The binder covered a largely hydrophobic surface, built from helices and loops and edged with charged side chains, on a PIN domain-containing protein from Maricaulaceae. All structures and changes in binding described here came from computational prediction, and none was measured at the bench.

Target sequence, possibly one domain of the protein: MRLLCDTHSYVWYVTEDSSLSPAARAAIDAGDPVVSLATVWEIAIKVGSKNPPIMASVLERIRSKGLADGFALAGIGMEDVVLAGLMPLHHRDPFDRLLIAQAKNGEMPIVSSDRAFDAYGVERIW

Starting minibinder, 78 residues: SNIKEILIKIIEKYLKEMEKTFKKMIKTKEEIEEKEDDEEEAEKLEDKYTKLWELYGQYLFFFIVTTIYLIKYLIANQ

The predicted pose of the binder on its target:
């Protein structure tokens, strides 16, 4: 089962951070975890803002070794751009809108601690 | 076609959000300079600037990706 990890879930997984729930970690270990290209871009944005500092080491790991073992990279298709672009802007984070679009188009649950995803017709694992 | 018009509207929406965000960044930067003697207020404004910078980066990403798809569509339909 493919599962789309948000930025926090990916970072917590690869840094072995206990903020990742046991259920989310078990699901990632047992499934086929996917990371959006937007998550890689978001990590790069946070390296530029230096918030939090761990992002520089995460990005360097991606550059030198790729994503973690078992993770696939999801590119962004036209259908993802269109669906995300048509969502109302009151859905605050542009990257949350893209993840919702990718999850819907790819028929994947989202691994995220953010309960806000529950309102958008996507299954959430936490 | 309908997809071309949709992509153009999405691009225009992201450009508007980038312009709005950039104007807020400039104003916030000016406020930081005005408050340089008030460390607590300056720190709050720096945090605001950081969040705006990150938001601008997200809109820029969407602008670039959507524009690439518009260009691909136009090339394919010449």
């Amino acid at each position: 089962m493919r599962l789309l990890c948000d930025t926090h879930s990916y970072v917590w997984y690869v840094t072995e951070d206990s903020s990742l729930s046991p259920a989310a970690r078990a699901a990632i270990d047992a499934g086929d975890p996917v990371v959006s290209l937007a998550t890689v871009w978001e990590i790069a944005i946070k390296v530029g803002s230096k918030n939090p500092p761990i992002m520089a080491s995460v990005l360097e790991r991606i550059r030198s070794k790729g994503l973690a073992d078992g993770f696939a990279l999801a590119g962004i298709g036209m259908e993802d751009v269109v669906l995300a672009g048509l969502m109302p802007l009151h859905h605050r984070d542009p990257f949350d809108r893209l993840l919702i679009a990718q999850a819907k188009n790819g028929e994947m649950p989202i691994v995220s601690s953010d309960r806000a995803f529950d309102a958008y017709g996507v299954e959430r694992i936490w | 076609s309908n997809i071309k018009e949709i992509l153009i509207k999405i691009i225009e929406k992201y450009l508007k959000e980038m312009e709005k965000t950039f104007k807020k960044m400039i104003k916030t930067k000016e406020e930081i300079e005005e408050k340089e003697d008030d460390e607590e207020e300056a720190e709050k404004l720096e945090d605001k600037y950081t969040k705006l910078w990150e938001l601008y980066g997200q809109y820029l990403f969407f602008f670039i990706v959507t524009t690439i798809y518009l260009i691909k569509y136009l090339i394919a339909n010449q």

Helix 2 of the binder supplied most of the starting interface, running from target I45, K46 and S49, past target P94 and F95, to target M78 and V81. Helix 1 lay against target M78, G85 and L89. Each round applied one or more swaps to the best design so far, and swaps were carried forward only when the prediction improved.

Round 1 made the swap K51D in helix 2, where the lysine had no consistent contact with the target. The change was predicted to strengthen binding and was kept. The aspartate had no consistent partner in this model either, so direct contacts did not explain the gain, although a longer-range electrostatic effect was possible.

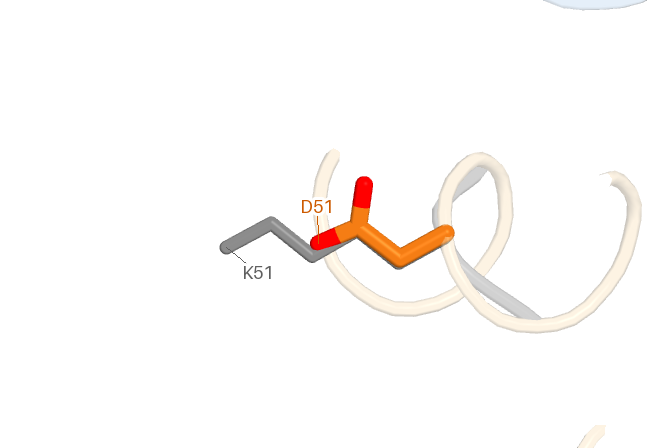
Binder swap K51D, with the old side chain in gray and the new in orange; target residues, blue in other close-ups, are too distant to be drawn. Dashes in these pictures mark polar contacts in a single prediction; only those that persist from model to model count as bonds in the text.

Round 2 combined I3M, E12F, Y69A and K72E. Binder Y69 had hydrogen-bonded to the backbone of target I76 and rested on target G77, M78 and V81. Binder I3 had grazed target V82, while the other two positions had no lasting contacts. Predicted binding was essentially unchanged, and the set was dropped. The alanine only brushed target M78, but binder M3 and Y73 now packed against that residue, perhaps offsetting the missing ring.

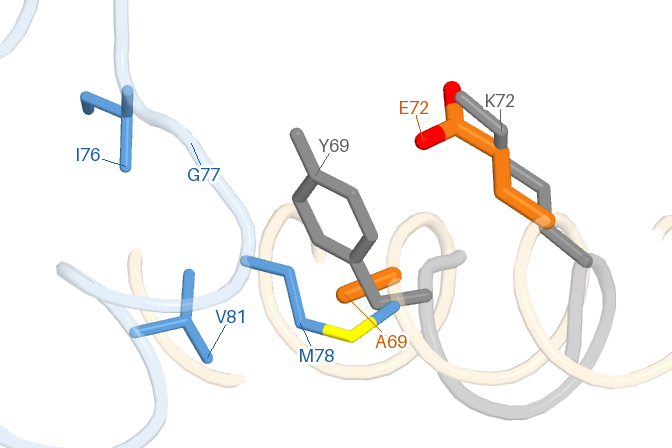
Binder swaps Y69A and K72E with target I76, G77, M78 and V81.

Round 3 introduced K13R, E54D, V65Y and Y69F. Binder K13 and Y69 had hydrogen-bonded to the target backbone, binder E54 had formed a salt bridge with target K46, and binder V65 had just reached target I76 and V81. Together the swaps were predicted to destabilize the complex greatly. The arginine kept the lysine's contacts and the aspartate kept the salt bridge, but binder F69 lost its hydrogen bond, and binder Y65 pressed against target L37 and I76. Crowding by this tyrosine or the shorter reach of the acid may have contributed, though no single swap could be blamed.

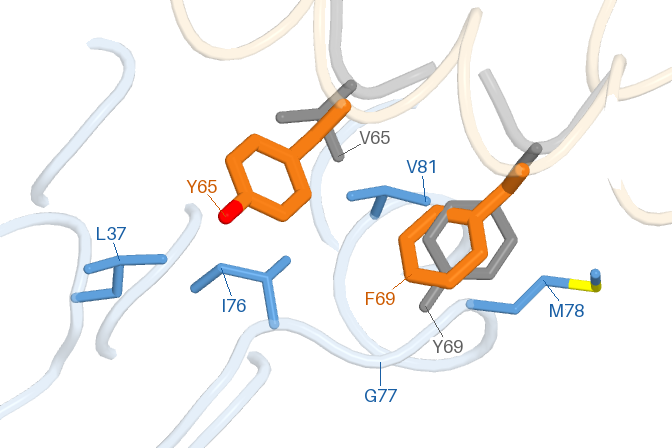
Binder swaps Y69F and V65Y with target L37, I76, G77, M78 and V81.

In round 4, G57L replaced a helix 2 glycine whose backbone had hydrogen-bonded to target W41. This was predicted to stabilize the complex, and it joined K51D in the best design so far. The leucine settled against target I45, taking over a contact from binder W53, while the bond to target W41 and another between binder Q58 and target F95 dropped out. Hydrophobic packing, along with leucine's greater preference for a helix, probably outweighed those losses.

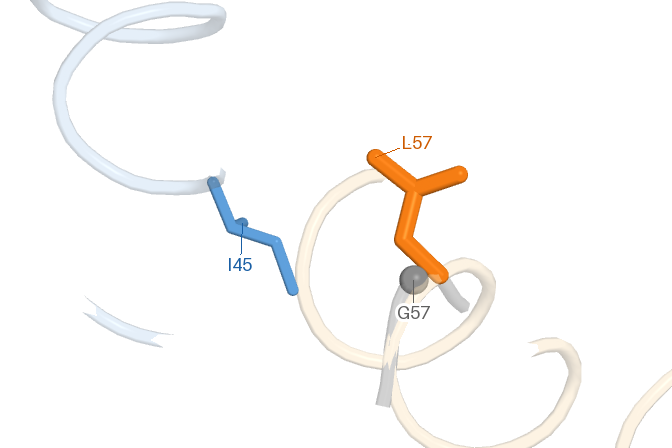
Binder swap G57L with target I45.

Round 5 tested W53Y, where the tryptophan now lay against target S49. Modelled binding stayed about level. The tyrosine made the same contact, suggesting that a smaller aromatic ring was sufficient there.

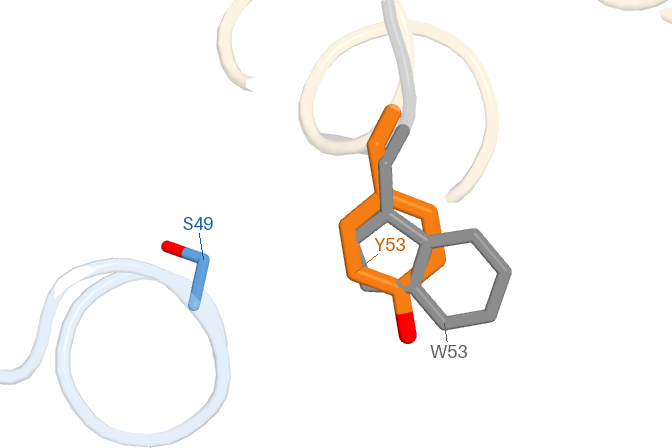
Binder swap W53Y with target S49.

Round 6 reversed a charge in helix 1 with E30K, at a glutamate that had no regular target partner. The predicted stability of the complex hardly moved. The lysine also found no partner, consistent with a position outside the interface.

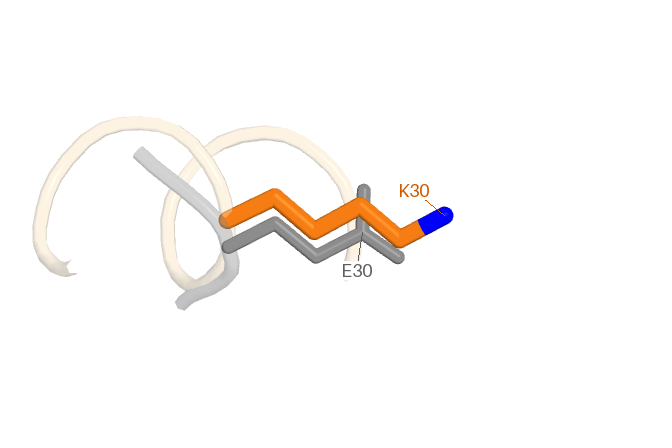
Binder swap E30K, with no target residue near enough to be drawn.

Round 7 applied L55Y to a leucine that rested on target P94. The swap was predicted to leave binding much as it was. The tyrosine only skimmed the proline, while binder Y59 gained a hydrogen bond to target R97 and binder F61 reached target A38. These small changes may have cancelled out.

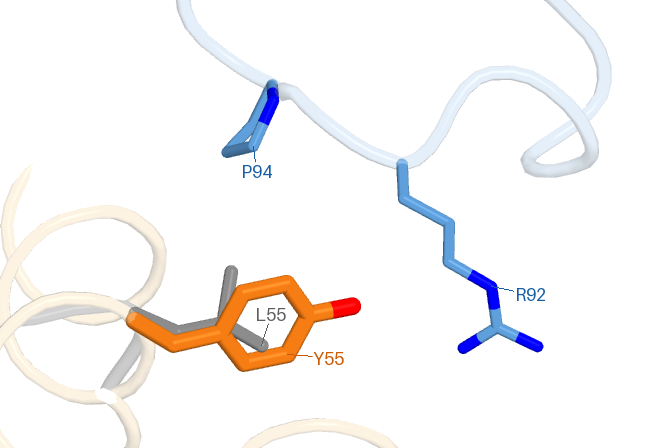
Binder swap L55Y with target R92 and P94.

In round 8, L55M replaced the same leucine beside target P94. No appreciable change in binding was predicted. Methionine preserved the contact, and its flexible nonpolar chain apparently served as well as the branched one.

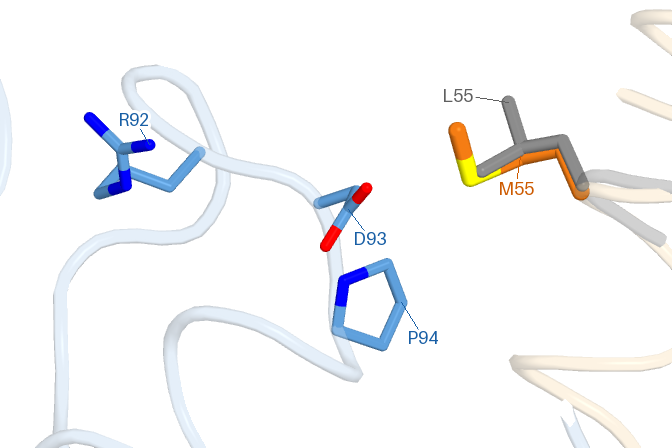
Binder swap L55M with target R92, D93 and P94.

Round 9 made Y59L one helical turn further along, where the tyrosine also leaned on target P94. The complex was predicted to be about equally stable. Leucine still covered the proline, implying that this contact needed neither a ring nor a hydroxyl group.

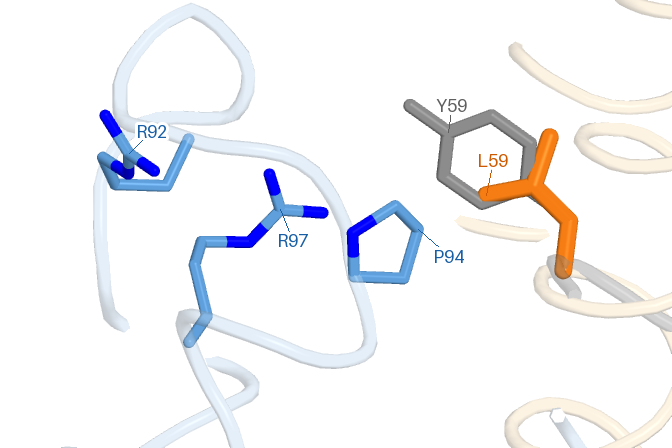
Binder swap Y59L with target R92, P94 and R97.

Round 10 tested E54Q. The glutamate had packed against target I45 and S49, hydrogen-bonded to that serine and paired with target K46. The swap was predicted to weaken binding. Glutamine retained the isoleucine contact and the hydrogen bond but lost the salt bridge, and binder T50 came away from target K50. Because the two side chains are nearly the same size, the missing negative charge was the likeliest cause.

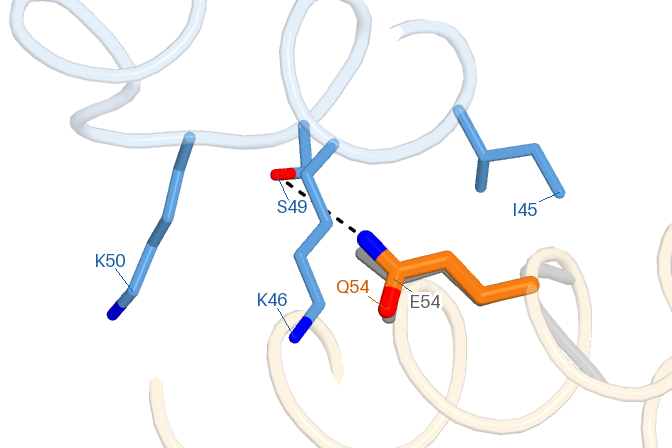
Binder swap E54Q with target I45, K46, S49 and K50.

Round 11 brought together K13L, W53S, Q58V and F61I. The lysine had hydrogen-bonded to the backbone of target G85, the tryptophan had met target S49, the glutamine had lain on target P94 and F95, and the phenylalanine had sat among target W41, I76 and F95. The combination was predicted to weaken binding severely. The binder could no longer be placed reliably, so no new contacts could be assigned. Shortening several interface side chains at once plausibly removed too much packing, but their individual shares were unknown.

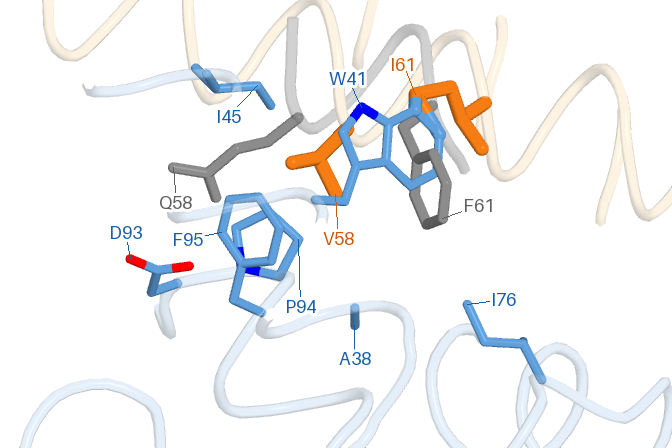
Binder swaps Q58V and F61I with target residues including W41, I76, P94 and F95.

In round 12, F62E changed a ring that contacted target P94, F95 and L98. It was predicted to destabilize the complex. The glutamate stayed on the proline and formed a salt bridge with target R97, but it lost the other two contacts, and binder T66 parted from target V81. The new ion pair probably could not repay the cost of putting a charge on a hydrophobic patch.

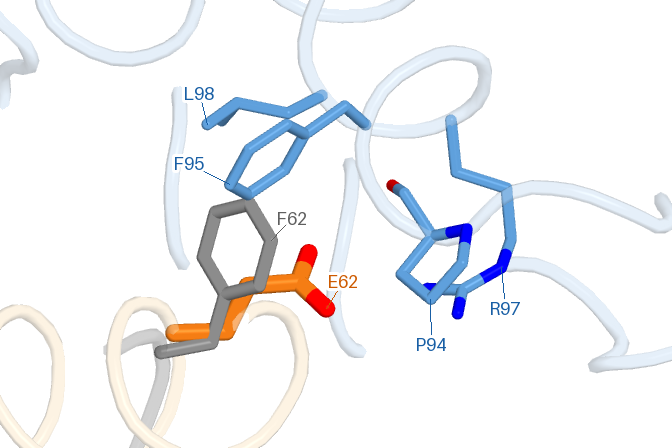
Binder swap F62E with target P94, F95, R97 and L98.

Round 13 tried K72E alone, at a lysine without a persistent target contact. Computed binding remained about the same. The glutamate was similarly unengaged, so the charge at this position seemed to matter little.

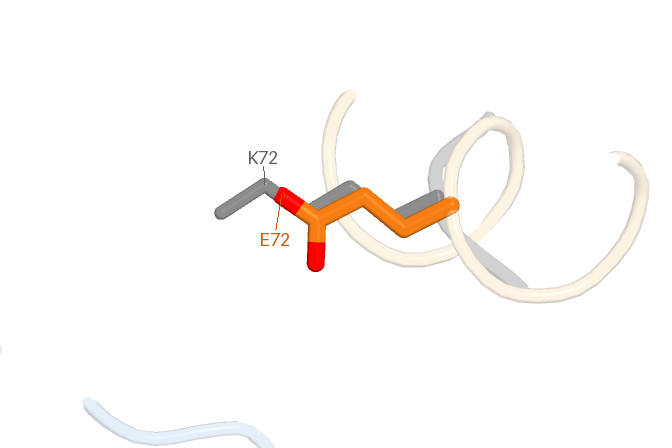
Binder swap K72E, with no target residue near enough to be drawn.

Round 14 introduced Q58R where the glutamine lay against target P94 and F95. Weaker binding was predicted. The arginine formed salt bridges with target E42 and D93 and still touched target F95, but it left the proline and came close to the positive charge of target K46. Repulsion and poorer packing may have outweighed the added ion pairs.

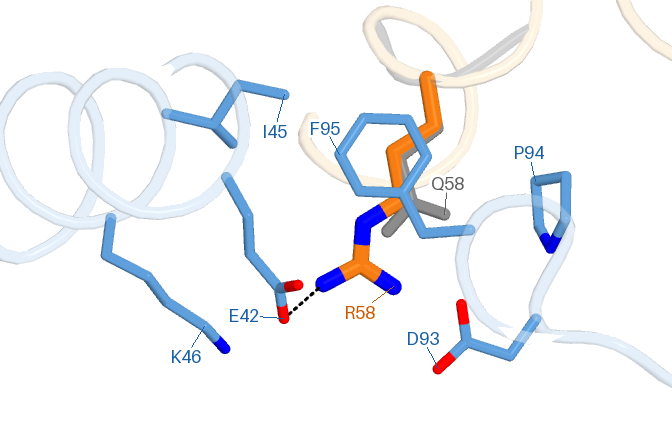
Binder swap Q58R with target E42, I45, K46, D93, P94 and F95.

Round 15 applied E54R to the glutamate that paired with target K46. This swap was predicted to destabilize the complex sharply. Like the earlier glutamine, arginine kept the contact with target I45 and the hydrogen bond to target S49 but lacked the salt bridge. Reversing the charge cost more than removing it, which supported the inference that the neighbouring target lysine favored an acidic partner.

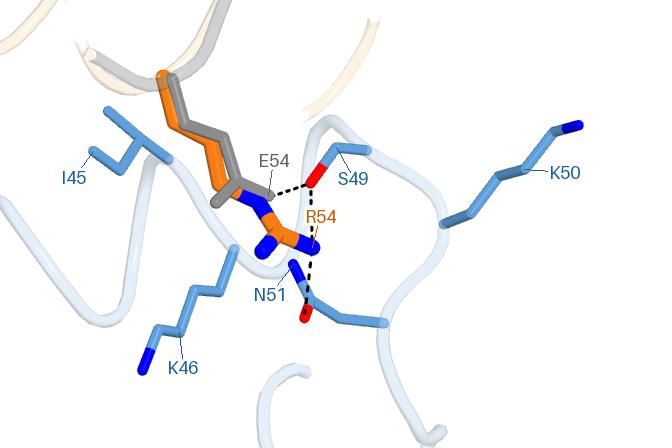
Binder swap E54R with target I45, K46, S49, K50 and N51.

Round 16 made Y69E at the tyrosine that covered target G77, M78 and V81 and hydrogen-bonded to the backbone of target I76. Little difference in binding was predicted. The glutamate covered the same residues and bonded to the backbone of target M78 instead, which may have compensated for the original bond.

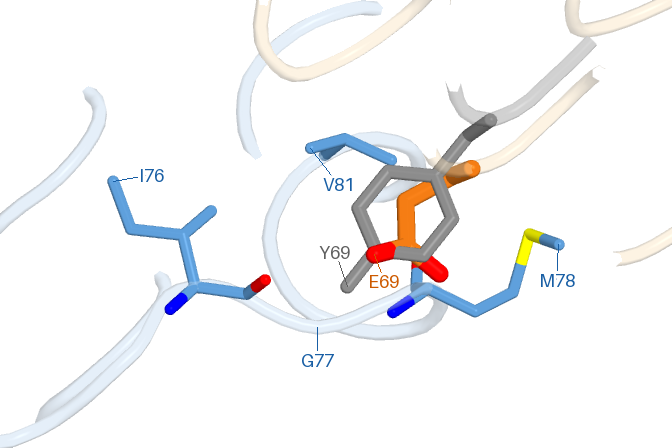
Binder swap Y69E with target I76, G77, M78 and V81.

Round 17 combined I6M, D51N, L55V and F62L. In the best design so far, binder I6 grazed target V82 and L86, and binder D51 by now formed a salt bridge with target K50. Binder L55 and F62 both touched target P94, the latter also reaching target F95 and L98. The set was predicted to be roughly neutral for binding and was not kept. The methionine packed against target V82, the asparagine hydrogen-bonded to target K50, and the valine stayed on the proline. Binder L62 held target P94 and F95, suggesting that a smaller hydrophobic residue could serve there, at least in this company.

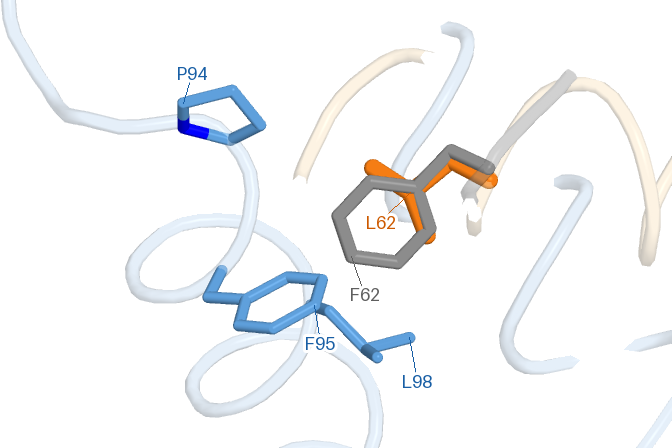
Binder swap F62L with target P94, F95 and L98.

Round 18 introduced E5D, Y14H, E19I and V65L. Neither glutamate had engaged the target consistently, while binder Y14 had lightly touched target A84 and G85, and binder V65 had grazed target I76 and V81. The swaps were predicted to strengthen binding and were all kept. Binder H14 packed against target G85 and L89 and hydrogen-bonded to target R97, and binder L65 made fuller contact with target I76 and V81. Binder F62 also gained target V81 at the expense of target F95. Binder D5 and I19 remained without partners, so a closer fit at positions 14 and 65 was the likelier explanation, although neither swap was tested alone.

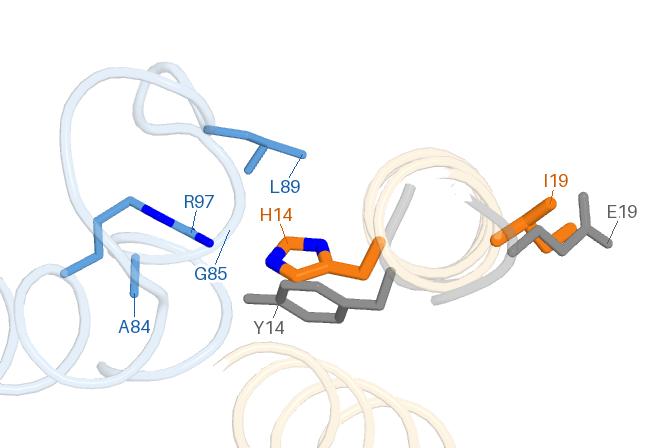
Binder swaps Y14H and E19I with target A84, G85, L89 and R97.

The best design overall came from round 18 and carried E5D, Y14H, E19I, K51D, G57L and V65L. It was predicted to bind far more strongly than the starting design, and its interface was modelled with confidence.

Final sequence: SNIKDILIKIIEKHLKEMIKTFKKMIKTKEEIEEKEDDEEEAEKLEDKYTDLWELYLQYLFFFILTTIYLIKYLIANQ

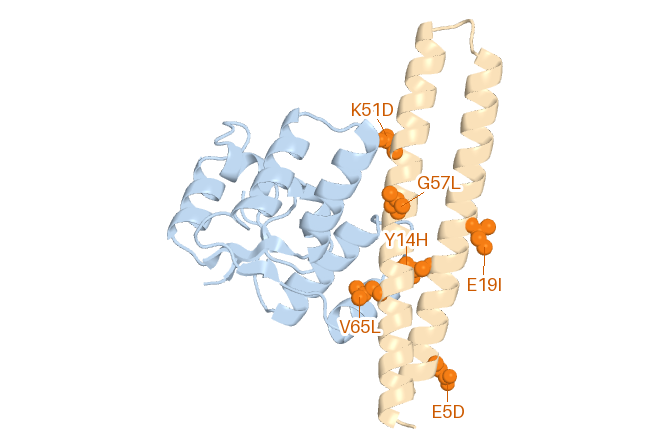
The whole final complex, with the target in pale blue, the binder in pale orange and the side chains that differ from the start as orange spheres.

Taken together, the predictions favored a hydrophobic strip along binder helix 2: leucine at 57 against target I45, a nonpolar residue at 62 near target P94 and L98, and, as part of a combined change, leucine at 65 against target I76 and V81. Binder F61 sat within this strip among target W41, I76 and F95, though its contribution was never isolated. Beside the strip, they favored glutamate at binder position 54 facing target K46, aspartate over lysine at 51 near target K50, and glutamine over arginine at 58. On helix 1, binder K13 and H14 supplied hydrogen bonds to the backbone of target G85 and to target R97, respectively. Binder positions 53, 55, 59 and 69 tolerated the single swaps tried, and charge made little difference at 30 and 72. The predictions argued against removing or reversing the charge at binder position 54, shrinking several interface residues together, and trading packing at 58 or 62 for new salt bridges.